Q: What is the target?

A: PerR, a peroxide-responsive transcriptional repressor from Paenibacillus, or possibly one domain of it. The design is a 63-residue minibinder. Every structure and binding outcome here is computed, with none measured.

Q: These are the starting sequences.

Target: MDSRMEQALTKLKMTGVRMTPQRHAILAYLLKTMTHPTADEIYKALAPRFPSMSVATVYNNLKVFIEVHLVREMTYGDHSSRFDADMSDHYHALCEECGKLVDFAYKPLDDLERTAGIETGFLVKSHRVEVYGLCAECSSVRLTR

Binder: RLYELTIPEDLESDPNIGVILYLDDEYFVYAFPKEDGTVEVIDEDDEEVTVPLGSTLIIEVPQ

Modelled complex:
């Protein structure tokens, strides 16, 4: 069993939510993929393996995971919601044209947190960073015009 | 395809996490033992059955 799956099971223990084979498959898919799929994309990926599972069932299980903070739902503009296993060690880039969300890693920003603490008097506990622009595909369309 | 699964008589787990019982290297069920000597088994169709510990189950996995 994947160590991230083991961590997820430990979180579930504290919440009273039971794991099932379908819930296991949905979470395992989110932990394996490097994309941020929609519920329909998750359904299509798993449907050959779970022929009795509907897209409604996928979405209902995602809502269970969101409630216990194992999955994050992301909606930008009028695009369909996208889902991510809740991982706290990476940042996001958002395409302002198509809504694509891409993960990236960066060096620890300890200087940012220390500076903010000095400037504000806060005991700083965390931060988030998002960057915005155009994904490679949307940028390529502009260049070829 | 049909699988025969014998539930261990001494199965223990956290009642919320359960234990994975593998049918083969690809397919599995979740088993949740209870204090009354029974176990709730949830298969890949999210079908649940409650049987005594030590029972043998026949489980169908569609192909």
């Amino acid at each position: 069993m994947d160590s991230r799956m083991e961590q997820a099971l430990t979180k579930l223990k504290m919440t009273g939510v039971r794991m099932t084979p379908q819930r296991h498959a949905i979470l395992a898919y989110l932990l394996k993929t490097m994309t941020h799929p929609t519920a329909d994309e998750i359904y299509k990926a798993l449907a050959p393996r779970f022929p009795s599972m509907s897209v409604a069932t996928v979405y209902n299980n995602l809502k269970v995971f969101i409630e216990v903070h194992l999955v994050r739902e992301m909606t930008y503009g009028d695009h369909s919601s996208r889902f991510d296993a809740d991982m706290s060690d990476h940042y996001h880039a958002l395409c302002e044209e198509c809504g694509k969300l891409v993960d990236f890693a960066y060096k620890p920003l300890d200087d940012l947190e220390r500076t903010a603490g000095i400037e504000t008097g806060f005991l700083v506990k965390s931060h988030r960073v998002e960057v915005y622009g155009l994904c490679a595909e949307c940028s390529s369309v502009r260049l070829t015009r | 395809r049909l699988y025969e699964l014998t539930i261990p008589e001494d199965l223990e787990s956290d009642p919320n996490i359960g234990v994975i019982l593998y049918l083969d290297d690809e397919y599995f069920v979740y088993a949740f033992p209870k204090e009354d000597g029974t176990v709730e088994v949830i298969d890949e169709d999210d079908e649940e059955v409650t049987v005594p510990l030590g029972s043998t189950l026949i489980i169908e996995v569609p192909q």

Where is the site?

A: It centres on the target's R18 to H24, where a loop enters a helix, flanked by L9 to G16 and R49 to S52. The binder presents strands to the centre and loops to the flanks. Each candidate is compared with the parent, the best design so far.

Q: Do the swaps F28W and Y30F reduce predicted affinity?

A: Yes, they reduce it. The binder's F28 and Y30 share a strand and lie against the target's P21 and H24. Y30 also touches M19 and T20 and hydrogen-bonds to H24. Phenylalanine lacks that hydroxyl and tryptophan adds bulk, so either might matter, but the candidate has no reliable pose to inspect.

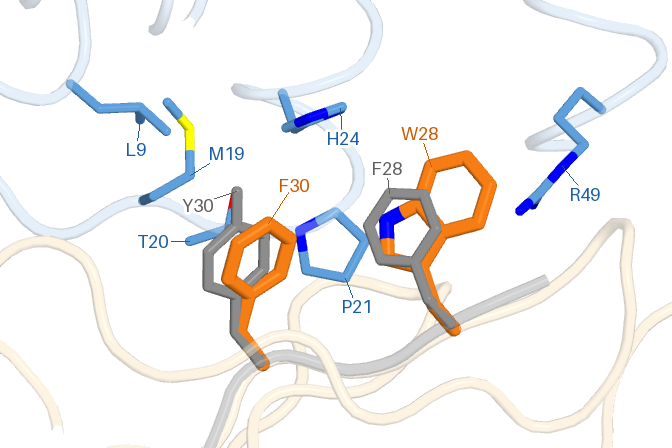
Binder swaps Y30F and F28W near target M19, T20, P21 and H24, with old side chains gray, new ones orange and target residues blue. These views use one predicted model apiece and draw its polar contacts as dashes; only those that persist from model to model count as bonds in the text.

Q: True or false: I17N with F28L would outperform the parent in predicted binding.

A: False, the two would roughly tie. The binder's loop residue I17 rests on the target's L9 and K13. Asparagine keeps the K13 contact and hydrogen-bonds to the L9 backbone, while L28 still covers P21 and H24. The salt bridge from binder E26 to target R49 disappears, so gains and losses may cancel.

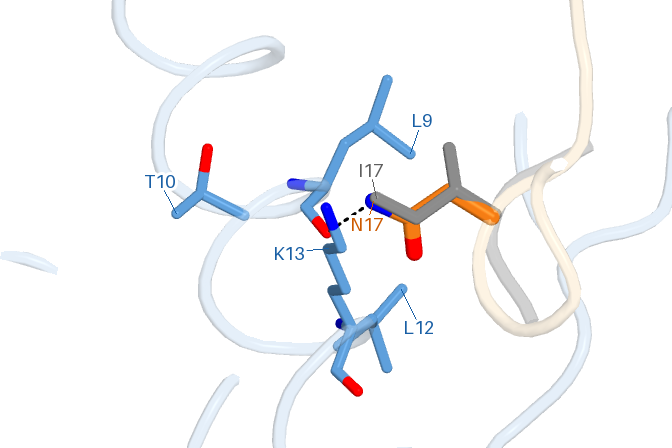
Binder swap I17N beside target L9, L12 and K13.

Q: Which way do Y30S and F32Q shift predicted affinity?

A: Sharply downward. Both remove rings from the binder's strand, Y30 over the target's M19 to H24 and F32 against R18. No dependable pose emerges, perhaps because these polar replacements cover too little surface.

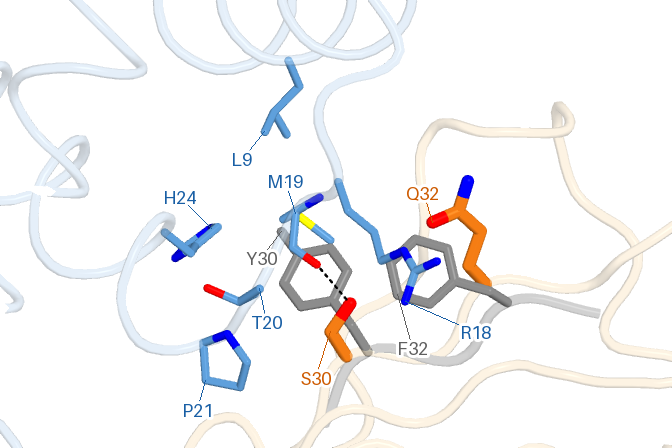
Binder swaps Y30S and F32Q near target R18, M19, T20, P21 and H24.

Q: Does the candidate with F28I, F32M and I42T show enhanced predicted affinity?

A: No, greatly diminished. Besides losing rings at 28 and 32, the binder loses I42, which sits on the next strand against the target's T20 and P21. Threonine is smaller and more polar, but the pose is uncertain and no single swap can be blamed.

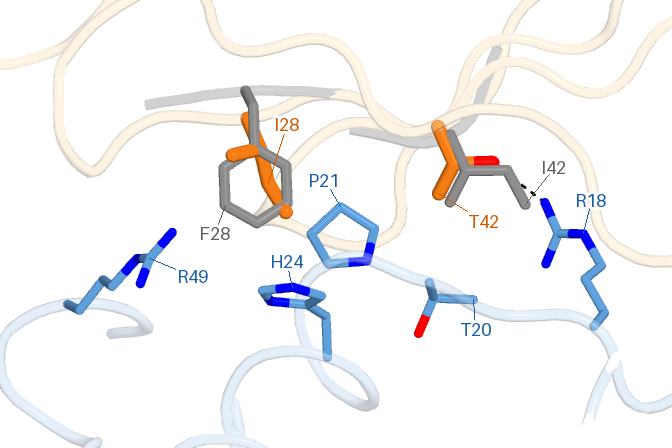
Binder swaps F28I and I42T near target T20, P21 and H24.

Q: Do N16P and F32Y lower the modelled affinity?

A: No, they raise it, and this becomes the parent. The binder's N16 touches the target's G16, whereas proline leans on K13 and may stiffen its loop. Y32 keeps the ring against R18 and adds a hydrogen bond to the M19 backbone. Together they apparently outweigh losing the binder's E26 salt bridge to R49.

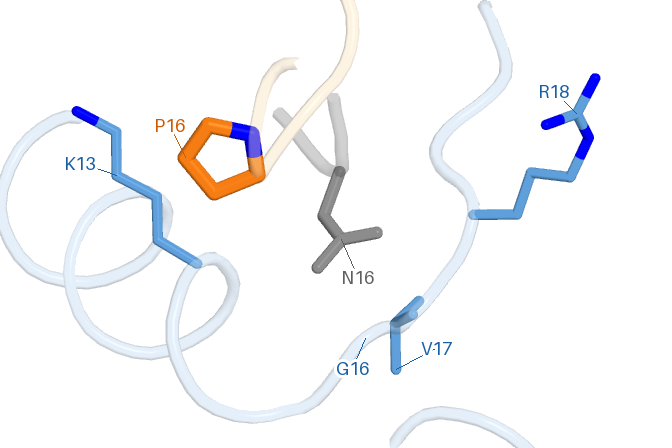
Binder swap N16P beside target K13 and G16.

Q: True or false: Y30E with E40L is expected to beat the parent.

A: False, it would fall far short. The binder's strand residue E40 forms a salt bridge with the target's R18, which leucine cannot do, and E30 puts a charge where a ring lay on M19 and P21. Both are plausible costs, though the pose is unresolved.

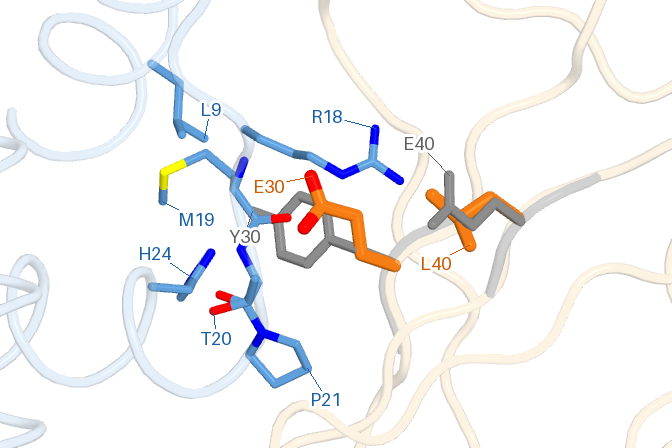
Binder swaps Y30E and E40L, overlaid on the parent's pose, near target R18, M19, P21 and H24.

Q: Predict the direction in which E40M and I42S move affinity.

A: Downward; it likely drops steeply. Methionine cannot pair with the target's R18 charge, and serine offers T20 and P21 little nonpolar surface. With the binder's Y30 intact and still no trustworthy pose, this neighbouring strand seems important too.

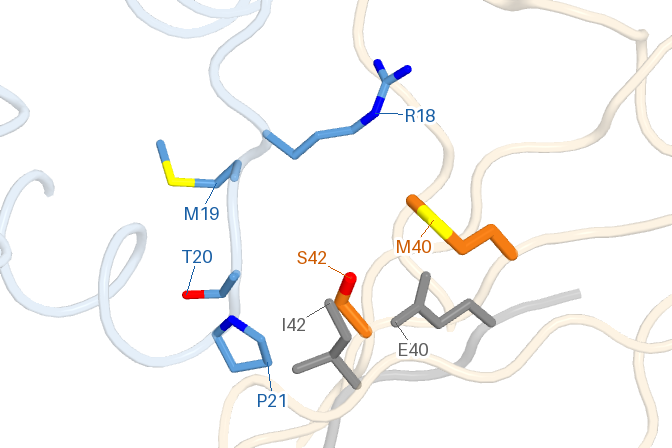
Binder swaps I42S and E40M near target R18, T20 and P21.

Q: Do Y30S, I42Y and D43E enhance computed affinity?

A: No, it is much diminished. The binder loses its ring at 30 and gains one at 42, where it may crowd the target's T20 and P21. D43, next along the strand, only grazes P21. The model finds no convincing pose, so these causes stay entangled.

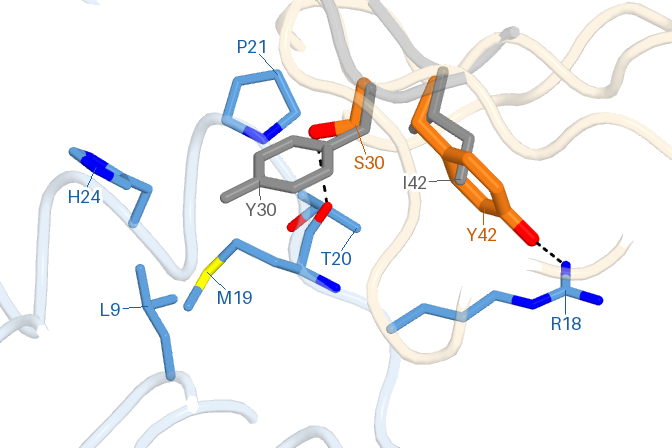
Binder swaps Y30S and I42Y near target M19, T20, P21 and H24.

Q: Do F28Y and D43E weaken predicted binding?

A: Yes, they weaken it. The binder's Y28 keeps the target's P21 and H24, reaches R49 and hydrogen-bonds to the A25 backbone, while E43 just brushes P21 and F50. However, binder E44 loses its P21 contact and its backbone hydrogen bond to Q22. Added contacts need not mean a better fit.

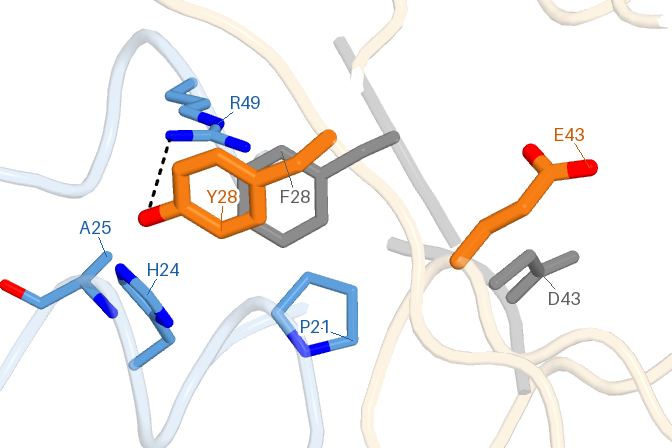
Binder swaps F28Y and D43E near target P21, H24, A25 and R49.

Q: True or false: F28L, D43K and V49I would outperform the parent in the model.

A: True, and all three carry forward. The binder's L28 retains the target's P21 and H24, K43 skims P21, and strand position 49 has no lasting target contact before or after. The gains appear at binder loop residue D45, which now hydrogen-bonds to Q22 and the S52 backbone and touches F50, although E44 lets go of P21 and Q22. The benefit may be indirect, and no swap is isolated.

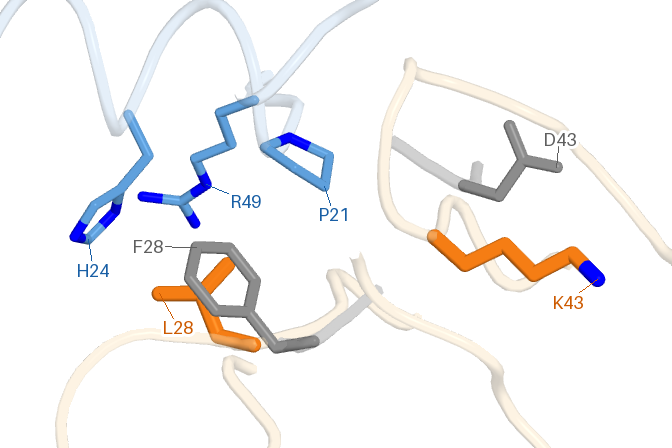
Binder swaps F28L and D43K near target P21, H24 and R49.

Q: Where do E26K, Y32F and I42V send predicted affinity?

A: Far downward, with no reliable pose. The binder's loop residue E26 bonds through its backbone to the target's R49, which lysine might repel. F32 cannot make tyrosine's hydrogen bond to M19, and valine trims the side chain facing T20 and P21. Even modest changes may add up.

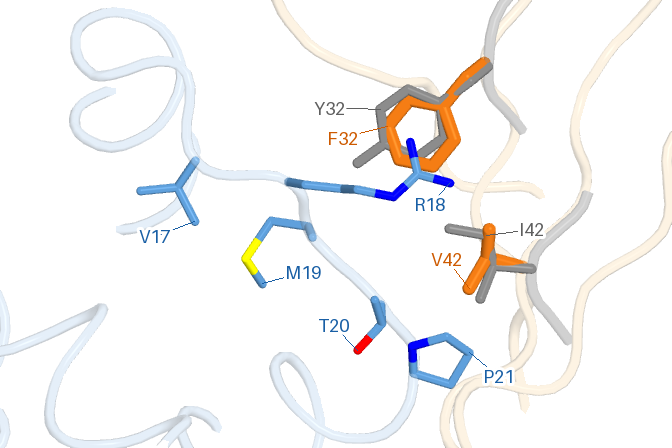
Binder swaps I42V and Y32F, overlaid on the parent's pose, near target R18, M19, T20 and P21.

Q: Does the candidate with I17N, Y27E and E44P show enhanced modelled affinity?

A: No, comparable, so the parent stays. All three lie in binder loops. Position 17 keeps the target's K13 but gives up L12 and M19. Position 27 trades ring packing on R49 for a salt bridge, while 44 trades its R49 salt bridge for a backbone hydrogen bond to Q22. Binder D45 loses its recent gains, and the exchanges seem to balance.

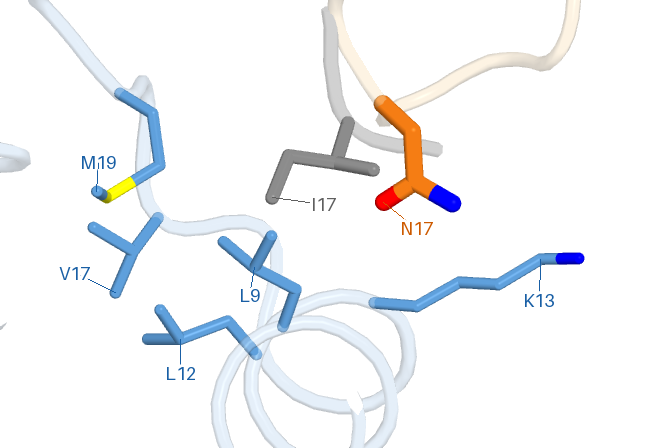
Binder swap I17N beside target L12, K13 and M19.

Q: Do Y22M, Y30I and D46S reduce expected affinity?

A: Yes, greatly. The binder's I30 still touches the target's M19 and T20, and reaches P21, but loses H24 and its hydrogen bond. Strand residue D46 nestles against T20 and Q22, hydrogen-bonding to T20 and the Q22 backbone; serine holds none of this. Binder position 22 loses only a glancing contact with M1, so the other swaps look likelier causes.

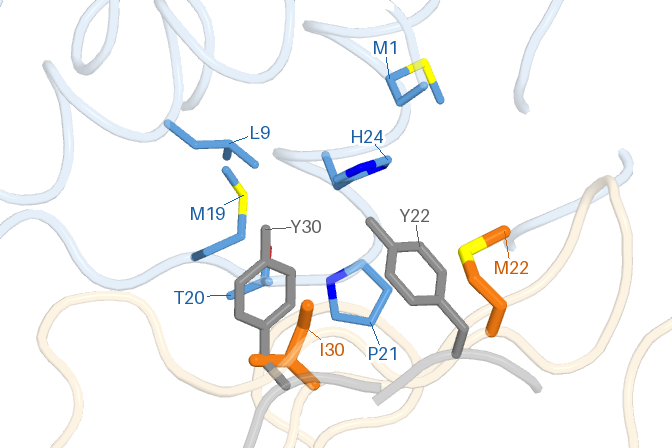
Binder swaps Y30I and Y22M near target M1, M19, T20, P21 and H24.

Q: True or false: L28F, Y30L and Y32D would improve on the parent's predicted binding.

A: False, they would badly underperform, and the pose is doubtful. F28 worked in earlier parents, so suspicion falls on removing the binder's tyrosines, which hydrogen-bond to the target's H24 and M19 backbone.

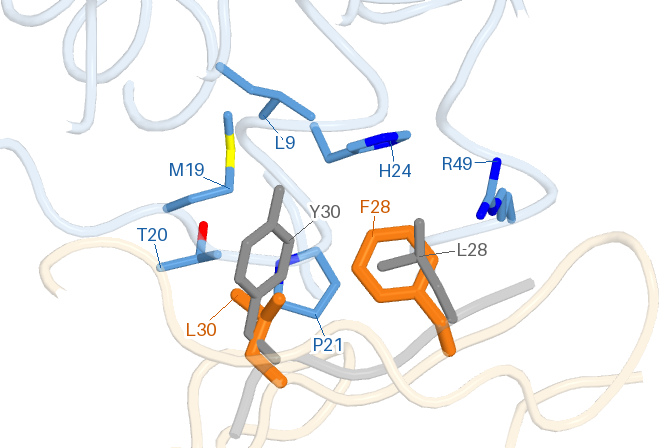
Binder swaps Y30L and L28F near target M19, T20, P21 and H24.

Q: Predict how E40A and K43E shift affinity.

A: Downward; it likely drops a long way. The binder's A40 loses the salt bridge to the target's R18, while position 43 remains marginal beside P21. Binder E26 and Y27 also release R49. The missing charge pair fits the other results at 40, though the charge reversal at 43 could contribute.

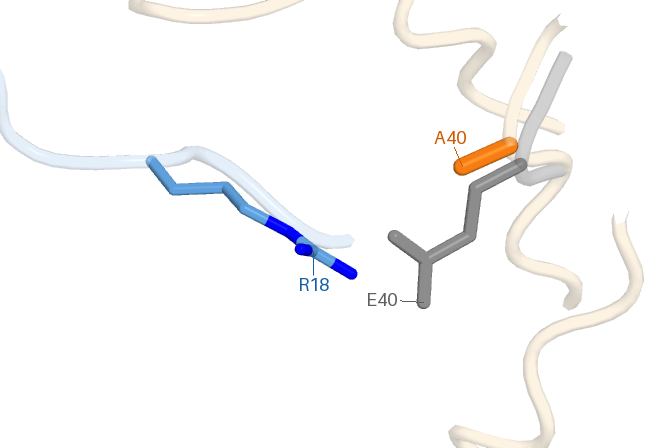
Binder swap E40A beside target R18.

Q: Do I17N and E44P enhance predicted affinity?

A: Yes, and both are kept. The binder's N17 exchanges nonpolar contacts with the target's L12 and M19 for hydrogen bonds to the L9 and K13 backbone. P44 gives up the R49 salt bridge and bonds through its backbone to Q22. Binder D45 loses contacts, but D14 pairs with K13 and Y27 hydrogen-bonds to the R49 backbone. The earlier tie differs only by Y27E, suggesting that tyrosine serves better there than a charge.

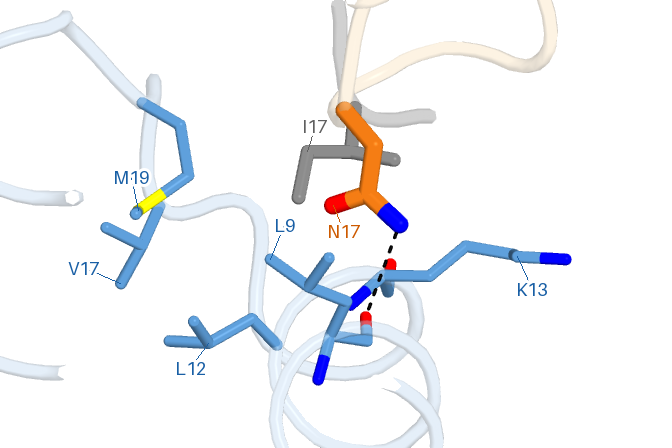
Binder swap I17N beside target L9, L12, K13 and M19.

Q: Which design is best overall?

A: That last candidate, carrying N16P, I17N, F28L, F32Y, D43K, E44P and V49I. It is predicted to bind far better than the start, with a confidently modelled interface.

Final binder: RLYELTIPEDLESDPPNGVILYLDDEYLVYAYPKEDGTVEVIKPDDEEITVPLGSTLIIEVPQ

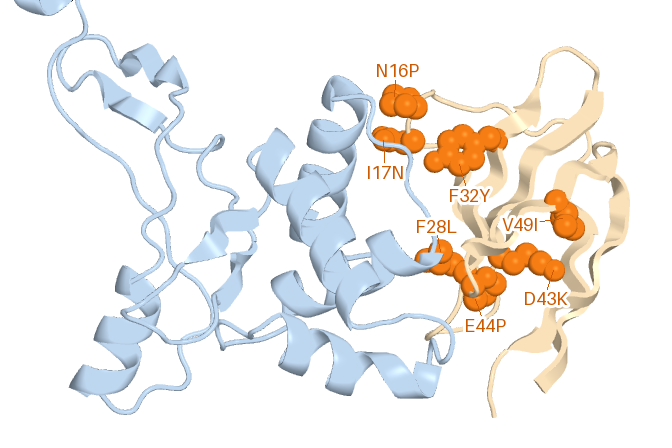
The final complex, with the target pale blue, the binder pale orange and side chains that differ from the start as orange spheres.

Q: What does this target want from a binder?

A: The predictions favor strands that cover the target's R18 to H24 with both packing and hydrogen bonds. On the binder, that means tyrosine at 30 for H24, tyrosine at 32 for R18 and the M19 backbone, and leucine or phenylalanine at 28 and isoleucine at 42 around P21. Acidic E40 and E48 pair with R18, and D46 bonds to T20 and Q22. In the loops, they favor D14, P16 and N17 around K13, Y27 against R49 and P44 beside Q22.

They disfavor replacing binder Y30, neutralising E40, resizing I42, shortening D46 or enlarging F28. Every candidate doing so has lower predicted affinity, although each carries other swaps, so the individual costs remain inferences.